# Reading a minibinder's interface with a zinc-finger protein

A tyrosine on a short strand, just past two glycines, is the most distinctive residue of this site. It belongs to the target, a transcription factor zinc-finger domain-containing protein from Rhodospirillales.

Target sequence: MSNELSIKRGTKTDPADVGSIDKSKLGILLAKPPQTETEGQAAYSGYTQCPWCGHVGWTVGLDTNYYVDIVCGSCGGYFRA

Starting minibinder, 78 residues: SRRHRRFLRRVLRNIRREYRRALRSGRKEEFIERLRRRFEREGMARQFNAFEAAFLAKPSEKALEIAEMMAEEMIANQ

Predicted complex (target, then binder):
């Protein structure tokens, strides 16, 4: 029986690269598990782990084809997954 | 910290009205920058990154929903 949750580990964004992030396209690692329906965007959602604080949570704005810049809703750190 | 919880509660009380006002006047970026400065003064600049992402990336009412959820969770974790 395969019920395993797939969690993408994030890669820390180098502080020198933060200025190049397109903040209008950031994924968001939610600080709290969702209680309601997820967003109906073209991008997908799934679980990621923030490499800064270790928080694991539902992440919106992911993409199956590209790494996405993500902000952690718990600590505010930037990472990619 | 109790100071950070009080600050976040003030943000939560006012953010819906302030954001909607900024949208009506076409001044969303000014709103974001003012809110950033508030977070910076409170030593919470990093936490603001997530609020900024919500306001830049989401349709107007969805941004508020996400921002309010984040504020509530940050309060609970202080």
């Amino acid at each position: 029986m395969s019920n395993e949750l797939s969690i993408k580990r994030g890669t820390k964004t180098d502080p020198a690269d933060v200025g190049s992030i397109d903040k209008s396209k950031l994924g968001i690692l939610l600080a709290k598990p969702p209680q309601t329906e997820t967003e109906g965007q073209a991008a997908y959602s799934g679980y990621t782990q923030c490499p800064w604080c270790g928080h694991v949570g539902w992440t919106v704005g992911l993409d199956t084809n590209y790494y996405v810049d993500i902000v952690c809703g718990s600590c505010g750190g930037y990472f990619r997954a | 910290s109790r100071r950070h919880r009080r600050f976040l509660r003030r943000v939560l009380r006012n953010i819906r009205r302030e954001y909607r006002r900024a949208l009506r006047s076409g001044r969303k970026e000014e709103f974001i920058e003012r809110l950033r400065r508030r977070f910076e003064r409170e030593g919470m600049a990093r936490q603001f990154n997530a609020f900024e992402a919500a306001f830049l990336a989401k349709p107007s009412e969805k941004a508020l929903e996400i921002a309010e959820m984040m504020a509530e969770e940050m309060i609970a974790n202080q």

Nothing here was measured; every structure and outcome is a computed prediction. Each candidate makes edits to the binder that is the running best.

## The junction of binder helices 3 and 4

Q: A54 in helix 3 grazes target I28, and M74 in helix 4 grazes target G73. Would dropping the A54G, M74W candidate mean missing a better binder?

A: No, predicted binding declines, and no reliable placement emerges. Glycine may loosen the helix, or tryptophan may crowd the interface.

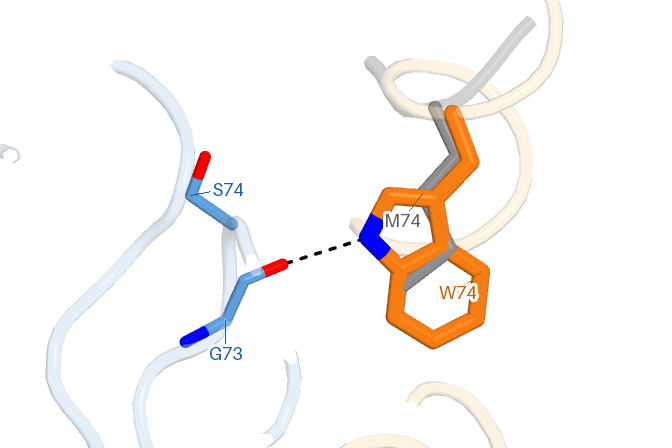
M74W near target G73 and S74, with the old side chain gray, the new one orange and target residues blue. Throughout, dashed lines are the polar contacts of just the one model drawn; the text counts only contacts that most of the models share.

Q: Loop residue K58 brushes target I28, Q41 and V60. Does K58Y gain or lose affinity?

A: It gains greatly in predicted affinity and becomes the running best. Y58 rests against target I28, probably covering that nonpolar surface better than lysine. Binder K62 and E65 also gain hydrogen bonds to the target backbone.

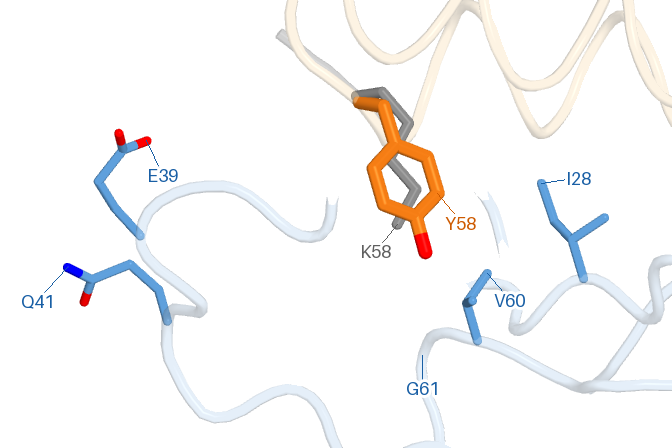
K58Y near target I28, Q41 and V60.

## The faces of the two helices

Q: A53 in helix 3 sits against target L26 and I28, and I66 in helix 4 against target I28 and L30. How do A53F and I66L affect the bound state?

A: The modelled complex is strongly destabilised. F53 additionally reaches target V71, but binder A50 loses that contact, and L66 only skims target L30. The ring may wedge the surfaces apart, though neither edit is isolated.

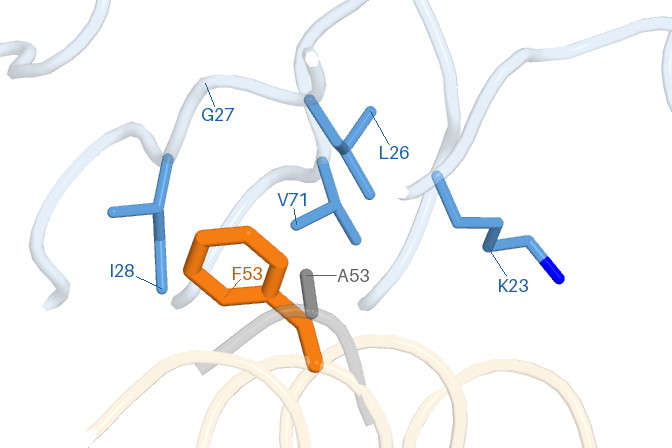
A53F near target L26, I28 and V71.

Q: I66 meets target I28 and L30, while M74 brushes target G73 and S74. Could you tell me whether I66Q with M74L improves affinity?

A: No, predicted affinity drops sharply, leaving no dependable binding geometry. Polar glutamine plausibly suits this hydrophobic patch poorly.

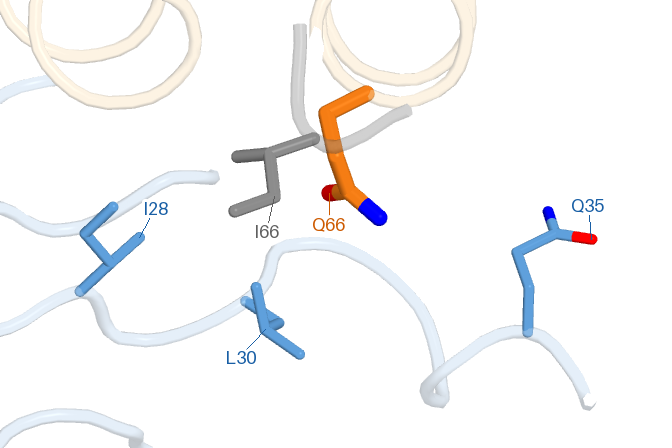
I66Q near target I28 and L30.

Q: In helix 3, E52 forms a salt bridge with target K23, and A57 touches target S24. Would skipping E52K with A57M overlook a better binder?

A: No, computed binding is far weaker, and the binder's position is uncertain. Lysine may repel target K23, and methionine may not fit where alanine does.

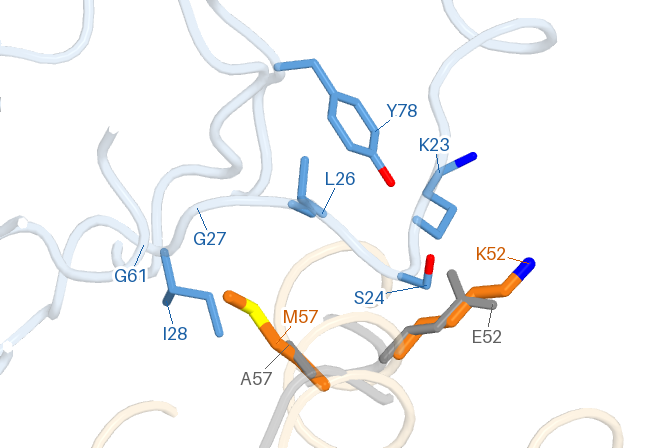
E52K and A57M near target K23 and S24.

Q: N49 in helix 3 hydrogen-bonds to target G76 and Y78, and E65 in helix 4 to target Q35 and T36. Is affinity gained or lost with N49F and E65M?

A: Much predicted affinity is lost, with no trustworthy complex. The likely reason is that neither new side chain can supply those hydrogen bonds.

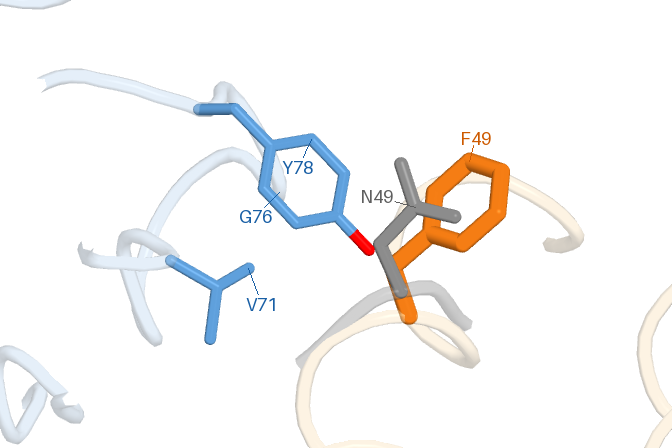
N49F near target V71, G76 and Y78.

## Along the target's proline loop

Q: E73 in helix 4 hydrogen-bonds to target A31 and H55, while M74 grazes target G73 and S74. How would you characterise the impact of E73F with M74T?

A: The bound state is predicted to be much less stable, and its arrangement is unresolved. Losing the glutamate's polar contacts may contribute.

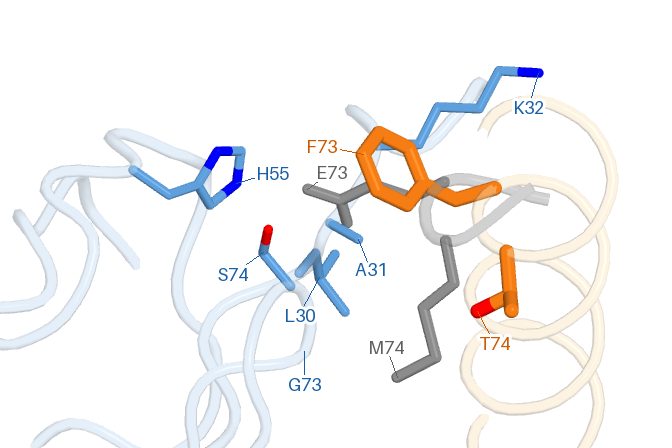
E73F and M74T near target A31, H55, G73 and S74.

Q: Q47 in helix 3 skims target S74, C75 and G76, and M69 in helix 4 lies across target L30, K32 and P34. Does Q47Y with M69R improve affinity?

A: No, expected affinity falls steeply. Y47 stays peripheral, R69 trades its packing for a hydrogen bond to the backbone of target P33, and binder E65 loses packing too. That bond probably cannot repay the lost nonpolar contact.

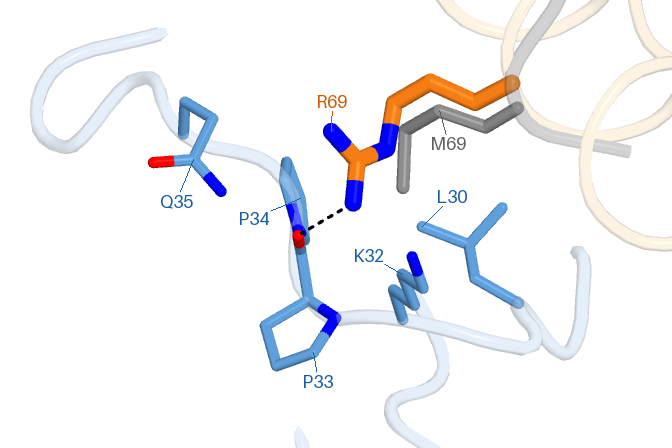
M69R near target L30, P33 and P34.

Q: Y58 covers target I28, and M69 spans target L30, K32 and P34. If I drop Y58H with M69F, do I miss a better binder?

A: No, predicted binding declines greatly. H58 scarcely reaches target I28, and F69 keeps only target P34. Histidine may be too small and polar, and phenylalanine too rigid.

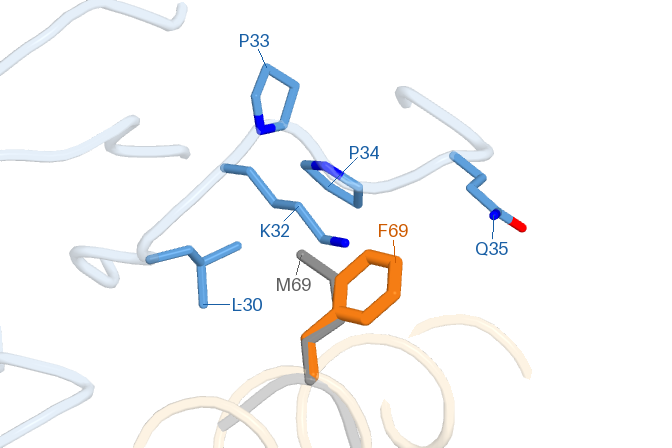
M69F near target L30, K32 and P34.

## Helix 3 at the target's glycines, and the start of helix 4

Q: R46 in helix 3 touches target G76, while K62 in helix 4 meets target P34 and hydrogen-bonds to target T36. Does R46Q with K62E gain or lose affinity?

A: It gains predicted affinity, and both edits carry forward. Q46 adds a hydrogen bond to the backbone of target C75, while E62 simply rests on target T36. Either edit could be responsible.

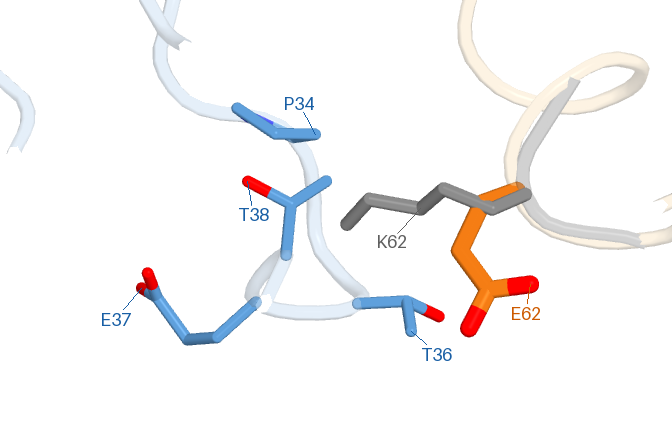
K62E near target P34, T36 and T38.

Q: Q46 contacts target C75 and G76, whereas S60 in helix 4 has no lasting target contact. What do Q46R and S60P do to the bound state?

A: They stabilise it in the model, giving a new running best. R46 keeps only target G76, and binder Y58 gains a hydrogen bond to the backbone of target L26. P60 has no lasting contact either, but may stiffen the helix's start.

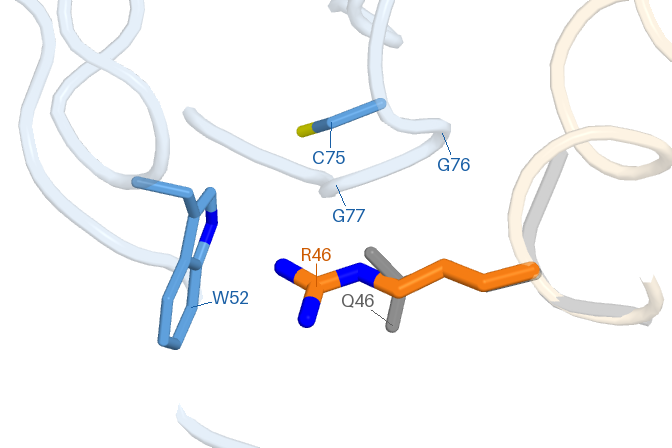
Q46R near target C75 and G76.

Q: R46 again leans on target G76. Could you say whether R46I improves affinity?

A: No, predicted affinity is about steady, so R46 stays. Isoleucine touches the same glycine, suggesting that this contact needs no charge.

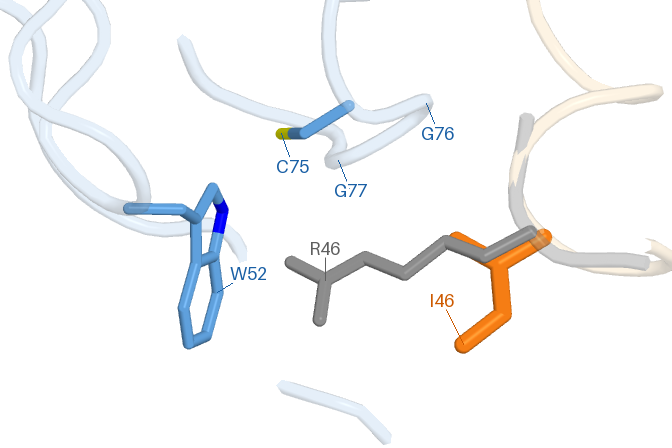
R46I near target C75 and G76.

Q: E62 touches target T36, and E65 hydrogen-bonds to target Q35 and T36. Would omitting E62R with E65Y cost me a better binder?

A: No, modelled binding is much weaker. R62 hydrogen-bonds to target T38, and Y65 shifts to target E39. Losing the bonds from binder E65 is a likely cause.

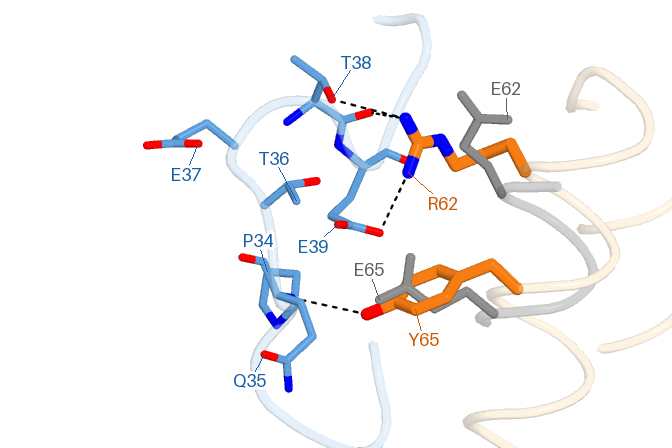
E62R and E65Y near target Q35, T36, T38 and E39.

Q: R46 touches target G76, while N49 hydrogen-bonds to that glycine's backbone and meets target Y78. Is affinity gained or lost with R46L and N49V?

A: Predicted affinity falls heavily, with no convincing placement. Since binder position 46 tolerates isoleucine, suspicion falls on valine, whose side chain cannot hydrogen-bond.

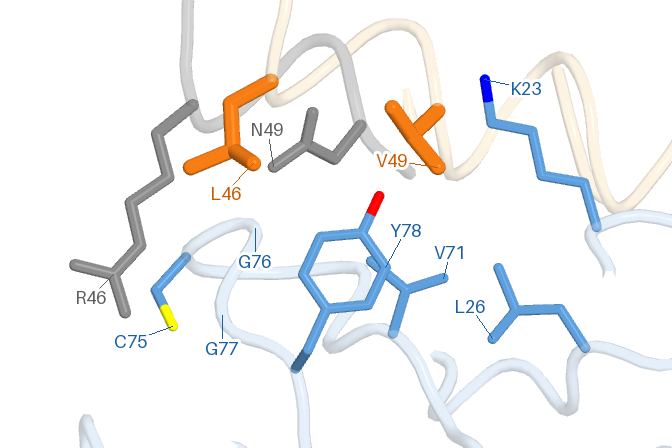
R46L and N49V near target G76 and Y78.

## Between the target's strands and proline loop

Q: Y58 lies against target I28, T38 and V60 and hydrogen-bonds to target L26. How does Y58Q affect the bound state?

A: It is predicted to be destabilised. Q58 only brushes target I28 and V60 and lacks the hydrogen bond. With lysine also faring worse, the broad aromatic ring appears to matter.

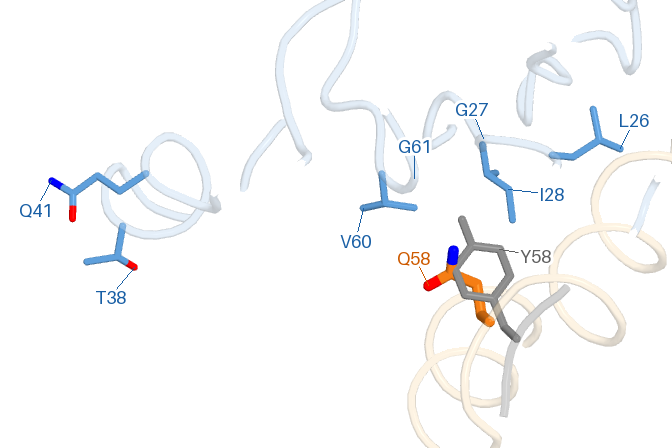
Y58Q near target L26, I28 and V60.

Q: E62 rests on target T36, and E73 on target A31. Does E62L with E73D improve affinity?

A: Yes, predicted affinity improves, and this becomes the running best. L62 nestles against target P34, T36 and T38, while D73 retains target A31. Leucine's wider nonpolar contact may explain the gain, though the edits are not separated.

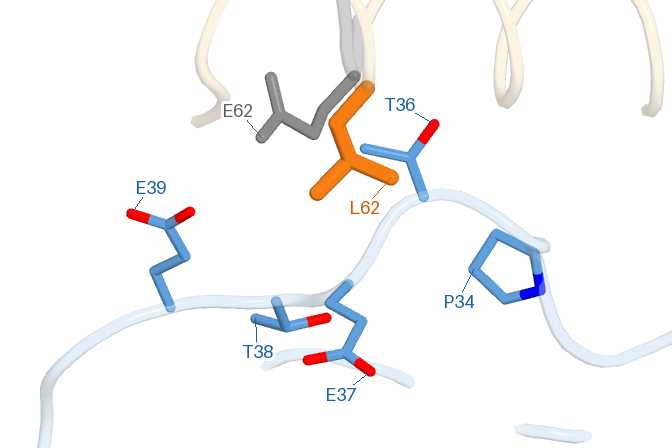
E62L near target P34, T36 and T38.

Q: I66 sits against target I28 and L30. I'm tempted to drop I66L; would I miss a better binder?

A: No, predicted binding is about the same, so I66 stays. Leucine keeps target L30 and exchanges target I28 for P34. This tolerance suggests that A53F drives the earlier paired loss, although the background differs.

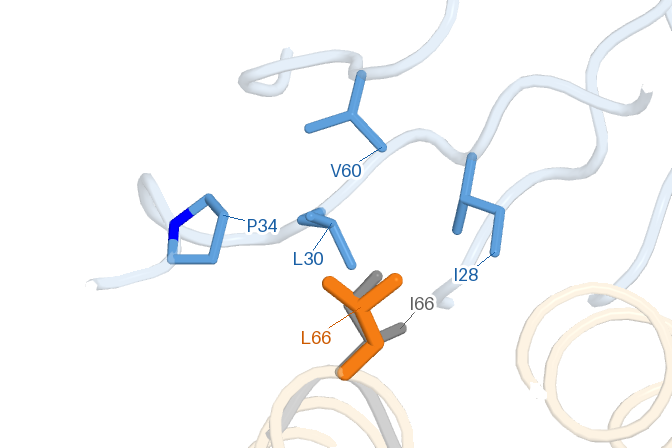
I66L near target I28, L30 and P34.

## The whole interface

The overall best carries K58Y, S60P, K62L and E73D. It has a confidently modelled interface and is predicted to bind far better than the start.

Final sequence: SRRHRRFLRRVLRNIRREYRRALRSGRKEEFIERLRRRFEREGMARQFNAFEAAFLAYPPELALEIAEMMAEDMIANQ

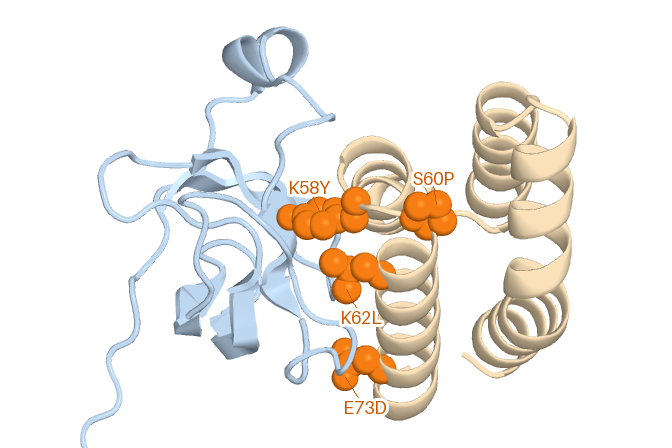
The final complex, with the target pale blue, the binder pale orange and side chains that differ from the start as orange spheres.

The predictions favor a nonpolar binder face over target L26, I28, L30 and P34: small alanine at 53, tyrosine at 58, leucine at 62, isoleucine or leucine at 66, and flexible methionine at 69. Around it they favor polar partners, pairing binder N49 with target G76, binder E52 with target K23, and binder E65 with target Q35 and T36. Binder position 46 is tolerant, while P60 and D73 are supported only in combination with other edits.

They disfavor bulk at binder positions 53 and 57, polar replacements at 58, 66 and 69, positive charge at 52, and losing the hydrogen bonds at 49 and 65, though most of these cautions rest on paired edits.